# Mutating a minibinder against a Myxococcota peptidase C-terminal domain protein

The target is a Myxococcota protein containing an archaeal/bacterial peptidase C-terminal domain, and the sequence used may represent a single domain of it.

Target sequence: MLAAIVLVLAGCGTSTAAPDAGIAAPPRAAEFRSPRVDTMLESASRVIRTRGFTADGDATRGFLLEQATEVRSTSMRTGSCYVALGVGSSAMRELDLRVFDGDGAEVARDAEQGPIAALRFCPAQNGTYFVAVRASAGSGLYATRTFRGPTGIAFRVDDVLRAVAPAVAPTERDPG

Starting minibinder, 63 residues: QTPAEFRAQSRYIFEALAASGKVDVKAWDVEDGRLVLYDSANKRFVLSQEVVDDLVEQIRLAE

This is the structural model for those sequences.
Amino acid sequence: MLAAIVLVLAGCGTSTAAPDAGIAAPPRAAEFRSPRVDTMLESASRVIRTRGFTADGDATRGFLLEQATEVRSTSMRTGSCYVALGVGSSAMRELDLRVFDGDGAEVARDAEQGPIAALRFCPAQNGTYFVAVRASAGSGLYATRTFRGPTGIAFRVDDVLRAVAPAVAPTERDPG
Amino acid sequence: QTPAEFRAQSRYIFEALAASGKVDVKAWDVEDGRLVLYDSANKRFVLSQEVVDDLVEQIRLAE
Repeated sequence: MLAAIVLVLAGCGTSTAAPDAGIAAPPRAAEFRSPRVDTMLESASRVIRTRGFTADGDATRGFLLEQATEVRSTSMRTGSCYVALGVGSSAMRELDLRVFDGDGAEVARDAEQGPIAALRFCPAQNGTYFVAVRASAGSGLYATRTFRGPTGIAFRVDDVLRAVAPAVAPTERDPG
Repeated sequence: QTPAEFRAQSRYIFEALAASGKVDVKAWDVEDGRLVLYDSANKRFVLSQEVVDDLVEQIRLAE
């Protein structure tokens, strides 16, 4: 009575090896650490700290596709001023920062071109604020960090930019 | 690097990005020797080789 052996229908034994052969386990979630991005972040951070600001939380790292935005919330208080810093890898040609309040109104944005952005913001209200980073041109790895300091500290974005990007500045000068 | 090696590397990049939870990617392909990513809205992104090289180096070194 085994003349109708469906051993040919035992093909399930061979097909099961193909469906998931590509992945045994997913890669661990990486922090997207980059020595070059971390060096840029530290160089800019050192200028900000020298002005009297203190890091306010840890750096955020990731990868942005072109035109993508990542938003992080941060608590801010009146009586302090904050600096938001963003740096992008060489593949990211333009990175932009904006800050929004709890009502969704933009309260600060950077004005700089290129892969490095910094802004200073002194909140008029305690609350949760949102720091948005956008890859406005080019995709790439990035890092962001926020700093806090007292009011009245002079802060010049150009000092941060010079610390990080020594490249093509010589073609342009302000003679006076 | 062979086409098969590039495809394996591209799959690895996609899976690392997806596993991060920080990048909106849902699918990938290789077209004309380039890694192509799709987001949740089916928007298509063709990655330059410079971006691919950055991701490979940085993802591996993050371990």

The site combines a strand and loop surface, bearing the target's Phe63, Leu65 and Leu141, with a stretch running from its Pro27 through Phe32 to Arg36. A loop carrying the target's Ser90 and Ala91 lies at one edge. The binder meets this surface with two helices, the loop after the first helix, and its third strand.

All structures and outcomes described here come from computation, and none from an experiment. Each round mutates the parent, meaning the best design so far, and is judged against it.

## Round 1: V51A

Val51, in the binder's second helix, rests against the target's Phe63. With alanine in its place, the design is a far better predicted binder and becomes the parent.

Ala51 only grazes the target's Ala91 and Ser139, but the binder settles differently. Its Val23 reaches the target's Phe32, its Glu57 reaches Pro35, and its Gln58 trades Ser34 and Leu141 for Ala30. The branched valine may have been propping the helix away from a better fit, and alanine also suits helical backbones.

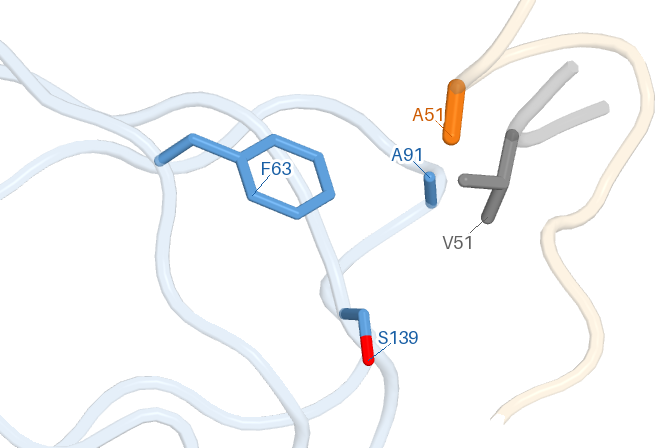
V51A near the target's Phe63, Ala91 and Ser139, with the old side chain gray, the new one orange and target residues blue. Here and below, any dashes link polar atoms that lie close in one sampled model; the text goes by what most predictions agree on, which may be fewer bonds.

## Round 2: E50K

The binder's Glu50, also in the second helix, forms a salt bridge with the target's Arg36, hydrogen-bonds to Ser90 and lies against Ser90 and Ala91. Reversing its charge leaves predicted binding about the same, and the parent is retained.

Lys50 still touches both loop residues without the polar bonds, while the binder's Lys22 gains contact with the target's Phe32. The lost bonds probably contribute little, as is common where water competes for them.

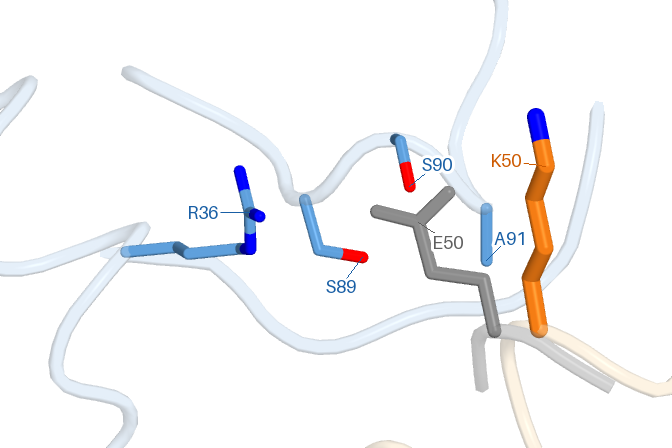
E50K beside the target's Arg36, Ser89, Ser90 and Ala91.

## Round 3: E50V

The same glutamate, with its bonds to the target's Arg36 and Ser90, now gives way to valine. The variant is neither a better nor a poorer predicted binder to any clear degree, so it is set aside.

Val50 touches only the target's Ala91. Since acidic, basic and nonpolar side chains fare alike, this position appears permissive.

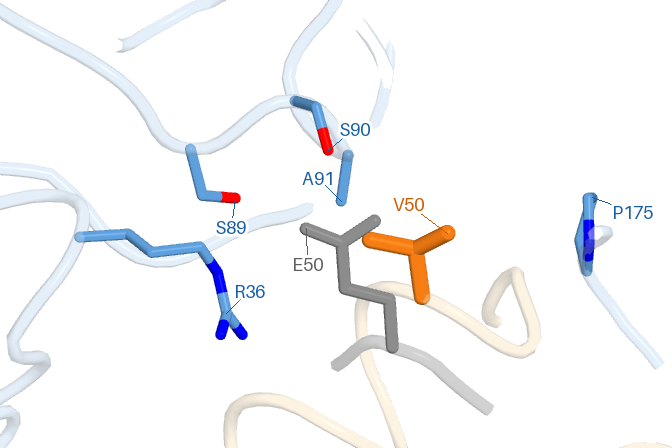
E50V with the target's Arg36, Ser90 and Ala91.

## Round 4: A19L, D39Y and L55E

In the parent, Ala19 of the first helix touches the target's Ala29, Asp39 of the second strand has no lasting contact, and Leu55 of the second helix lies on the target's Phe63 and Leu141. Mutating them together yields a far poorer predicted binder.

The variant cannot be placed reliably on the target, so its contacts are unknown. Burying a glutamate against nonpolar side chains is a plausible cause, although the other two mutations cannot be excluded.

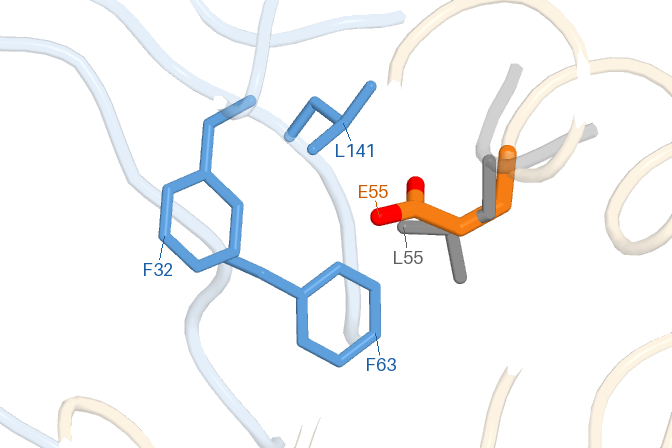
L55E, with the variant laid onto the parent's pose, near the target's Phe32, Phe63 and Leu141.

## Round 5: F45W

Phe45, on the binder's third strand, leans on the target's Leu65. Enlarging it to tryptophan makes the design a far poorer predicted binder.

Trp45 spreads across the target's Leu65, Glu66 and Gln67, yet the binder's Leu55 loses Leu141. The larger ring probably fits at the expense of packing elsewhere, so touching more of the target need not help.

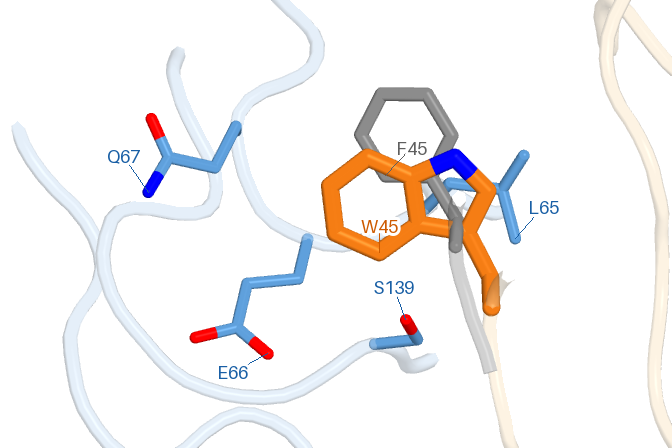
F45W against the target's Leu65, Glu66 and Gln67.

## Round 6: E57K

Glu57, in the binder's second helix, sits against the target's Pro35. The lysine variant is a poorer predicted binder than the parent.

Lys57 holds no lasting contact. The binder's Glu15 also loses the target's Pro27, and its Gln58 loses Ala30. Because the target's Arg36 directly follows Pro35, a positive charge may be unwelcome here.

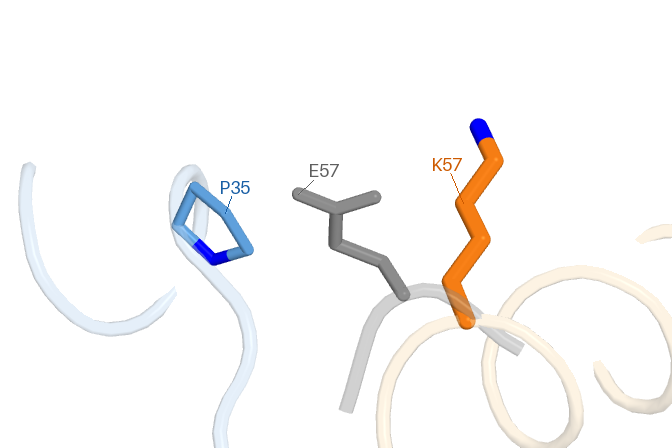
E57K near the target's Pro35.

## Round 7: L55Y

The binder's Leu55, in contact with the target's Phe63 and Leu141, is changed on its own to tyrosine. A poorer predicted binder results.

Tyr55 keeps those partners and adds the target's Phe32, but the binder moves. Its first helix gives up contacts with the target's Pro27 and Ala29, along with a backbone hydrogen bond between its Ala16 and the target's Ala30. The bulkier, more polar side chain seems to fit this nonpolar patch less well than leucine.

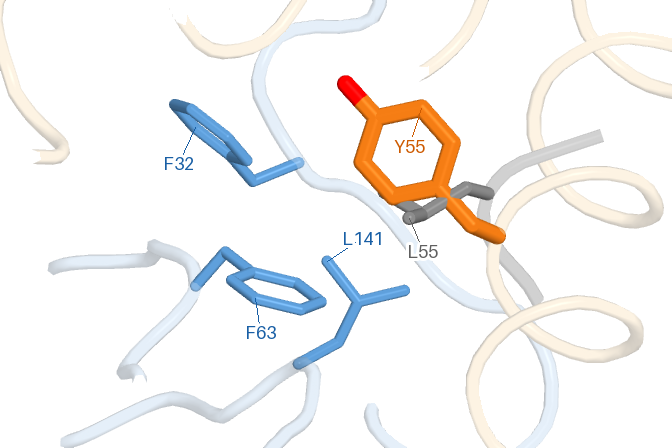
L55Y among the target's Phe32, Phe63 and Leu141.

## Round 8: Q58A

Gln58, late in the binder's second helix, touches the target's Ala30, Phe32 and Arg33. Trimming it to alanine gives a better predicted binder, which is carried forward together with V51A.

Ala58 retains the target's Phe32 and Arg33 as the binder repositions. The backbone bond from the binder's Ala16 disappears, as do the contacts of its Ala19 with the target's Ala29 and its Val23 with Phe32. These losses do not explain the gain, though a small side chain may let the helix sit more comfortably.

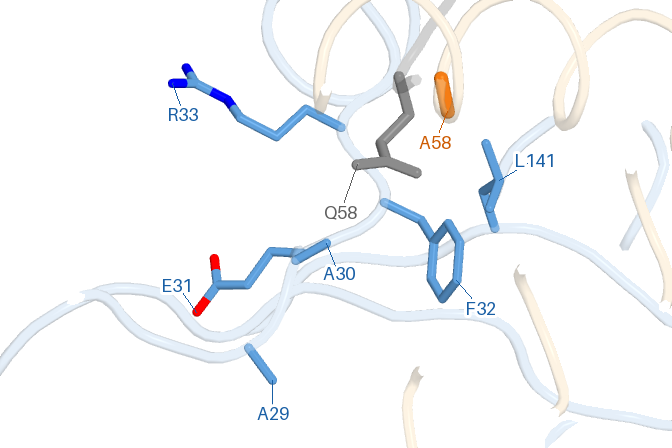
Q58A beside the target's Ala30, Phe32 and Arg33.

## Round 9: K43R

Lys43, on the binder's third strand, just brushes the target's Gln67. With arginine, the design is about as good a predicted binder as before, and the parent stands.

The binder's placement changes, but Arg43 finds no stable partner. Exchanging one positive charge for another at the margin of the interface apparently matters little.

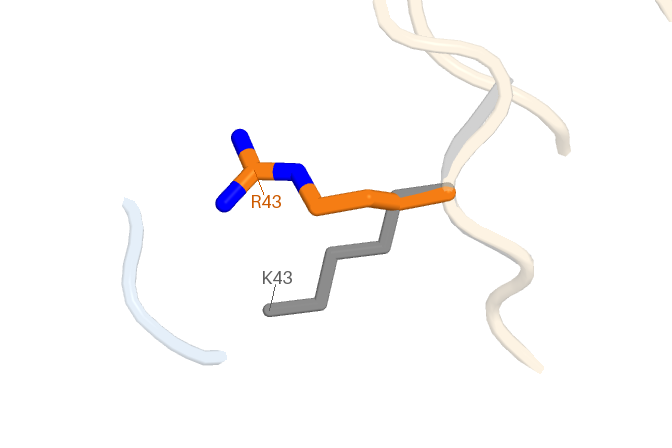
K43R, with the old binder laid onto the new pose and no target residue close enough to be drawn.

## Round 10: F45L

In the present parent, Phe45 contacts the target's Leu65 and Glu66. Substituting leucine produces a poorer predicted binder.

Leu45 reaches only the target's Leu65, and the binder sits differently. Taken with the tryptophan result, this suggests that shape matters as well as hydrophobicity, with a flat, six-membered ring filling the space best.

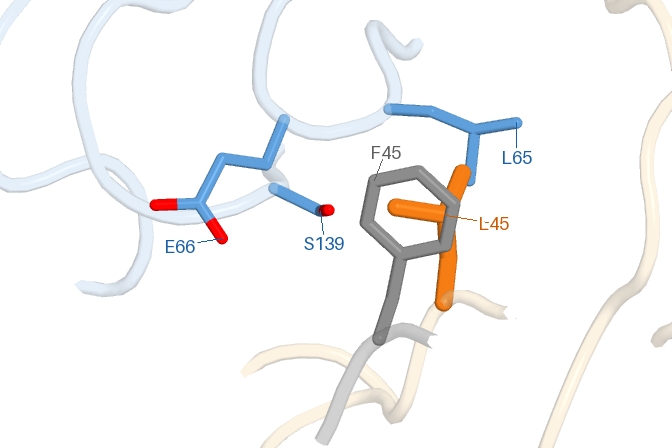
F45L near the target's Leu65 and Glu66.

## Round 11: D24E, K43H and F45Y

The binder's loop residue Asp24 grazes the target's Leu65, its Lys43 grazes Gln67, and its Phe45 covers Leu65 and Glu66. The triple mutant is roughly level with the parent as a predicted binder and is not kept.

Glu24 remains marginal, His43 makes no lasting contact, and Tyr45 preserves the contacts of phenylalanine. The binder moves, bringing its Ile59 against the target's Pro27. Tyrosine appears tolerated, consistent with a preference for this ring size, although offsetting effects are possible.

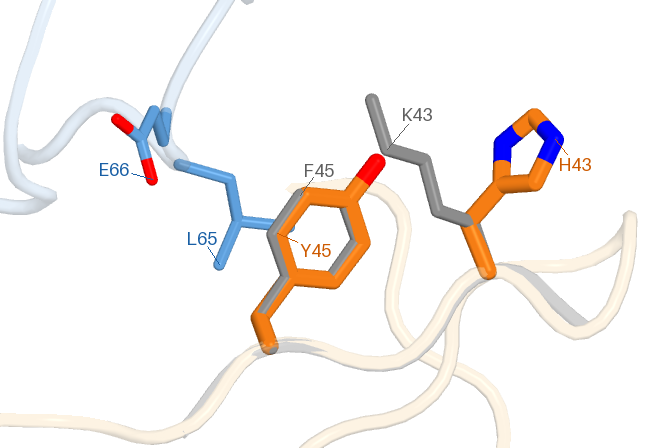
F45Y and K43H, with the old binder laid onto the new pose, near the target's Leu65 and Glu66.

## Round 12: V23Q

Val23, in the loop after the binder's first helix, nestles against the target's Phe63 and Leu65. Glutamine here makes for a far poorer predicted binder.

In the altered pose, Gln23 still touches the target's Phe63 and hydrogen-bonds to its backbone, but loses Leu65. The new bond probably cannot repay the loss of compact nonpolar packing.

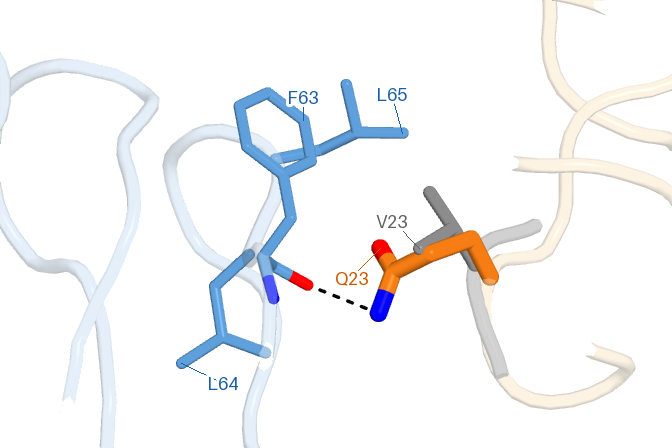
V23Q beside the target's Phe63, Leu64 and Leu65.

## Round 13: L37Y

Leu37, on the binder's second strand, makes only glancing contact with the target's Leu65. The design carrying tyrosine is a far poorer predicted binder.

Tyr37 is just as marginal, so its direct contacts do not account for the drop. The binder does move, and the larger ring may disturb the internal packing that positions its interface residues.

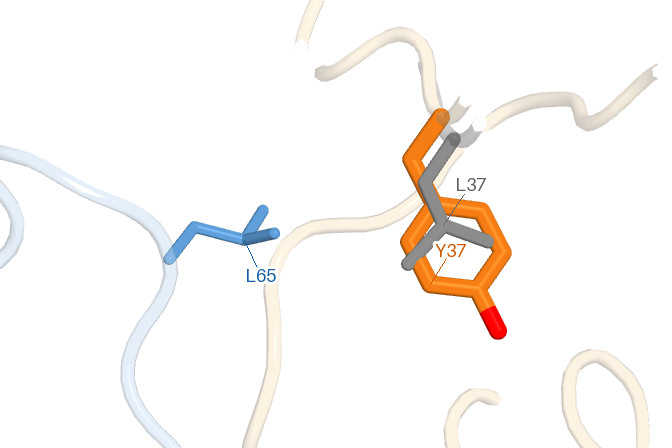
L37Y near the target's Leu65.

## Round 14: L55D

The binder's Leu55 now contacts the target's Phe32, Phe63 and Leu141. Replacing it with aspartate leaves a far poorer predicted binder.

No dependable binding arrangement emerges. A short, charged side chain would lose both the packing of leucine and its own hydration in this nonpolar patch. This single mutation strengthens the suspicion that L55E contributes to the result of round 4.

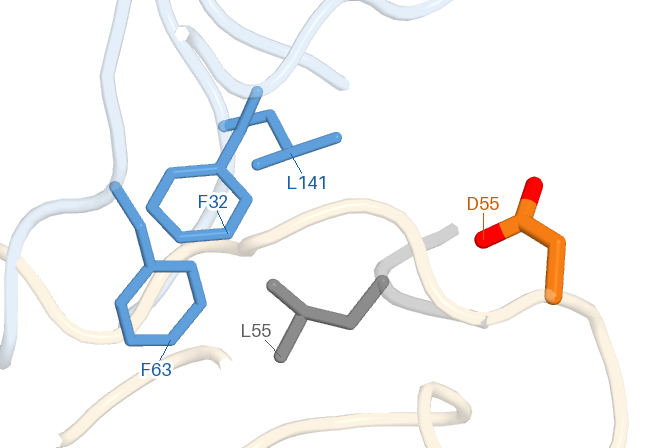
L55D, with the variant laid onto the parent's pose, near the target's Phe32, Phe63 and Leu141.

## Round 15: V23A, F45H and E57A

The binder's Val23 lies on the target's Phe63 and Leu65, its Phe45 on Leu65 and Glu66, and its Glu57 on Pro35. Together, the three mutations give a far poorer predicted binder.

Ala23 scarcely reaches the target's Phe63, His45 keeps only Leu65, and Ala57 loses its contact. As the binder rearranges, its Lys22 meets the target's Phe32 and its Val25 and Leu37 meet Leu65, evidently without compensating. All three positions have proved sensitive to other substitutions, so none can be singled out.

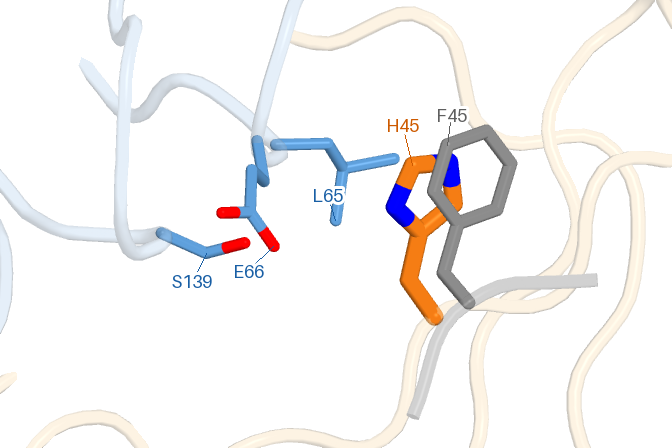
F45H near the target's Leu65 and Glu66.

## Round 16: K22R, L35M and E50A

Neither the binder's loop residue Lys22 nor Leu35 on its second strand holds a lasting target contact in the parent, while its Glu50 hydrogen-bonds to the target's Ser90 and touches Ala91. This combination is a better predicted binder and replaces the parent.

With the binder repositioned, Arg22 lies against the target's Phe32, hydrogen-bonds to the backbone of Arg61 and forms a salt bridge with Glu70. Met35 stays out of contact, and Ala50 only skims the target's Ser90 and Ala91. Arginine, whose long side chain and flat charged tip suit this mixed surface, is the likeliest contributor, but no variant isolates it.

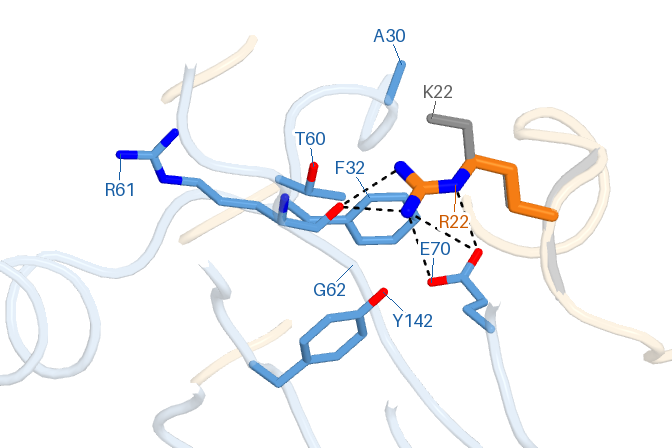
K22R, with the old binder laid onto the new pose, near the target's Phe32, Arg61 and Glu70.

## The resulting design

The best design is that of round 16, carrying K22R, L35M, E50A, V51A and Q58A. It is a far better predicted binder than the starting design, and its interface is modelled with confidence.

Final sequence: QTPAEFRAQSRYIFEALAASGRVDVKAWDVEDGRMVLYDSANKRFVLSQAAVDDLVEAIRLAE

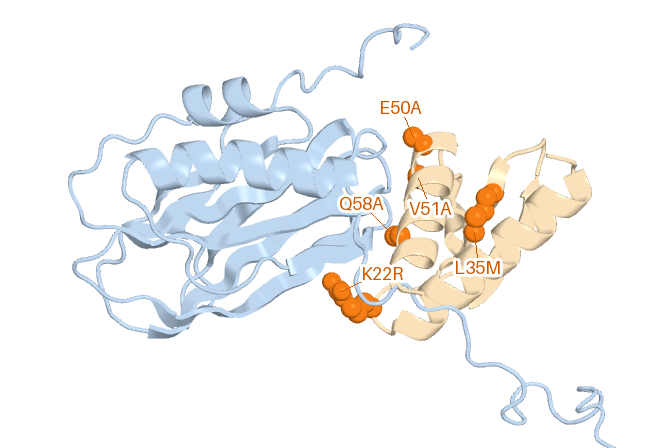
The whole final complex, with the target pale blue, the binder pale orange and side chains that differ from the start as orange spheres.

## What the target wants from a binder

The predictions favor nonpolar cover for the target's Phe32, Phe63 and Leu65, supplied by the binder's Leu17, Val23, Phe45 and Leu55. Among the residues tried, position 23 does best with compact valine, position 55 with leucine, and position 45 with phenylalanine or perhaps tyrosine. Small residues are favored at binder positions 51 and 58, probably because they let the second helix settle.

Around this core, the favored design uses complementary charges. Its Arg22 pairs with the target's Glu70, and its Asp54 and Glu57 with the target's Arg36. Its Tyr12 and Ala16 also cover the target's Pro27, and its Leu61 covers Pro35, though these positions and Asp54 and Leu17 are untested by mutation. Binder positions 43 and 50 appear tolerant.

The predictions disfavor polar or charged replacements at binder positions 23 and 55, lysine at 57, tryptophan or leucine at 45, and tyrosine at 37 or 55. On this surface, a side chain that fits is expected to serve better than a larger one that reaches more of the target.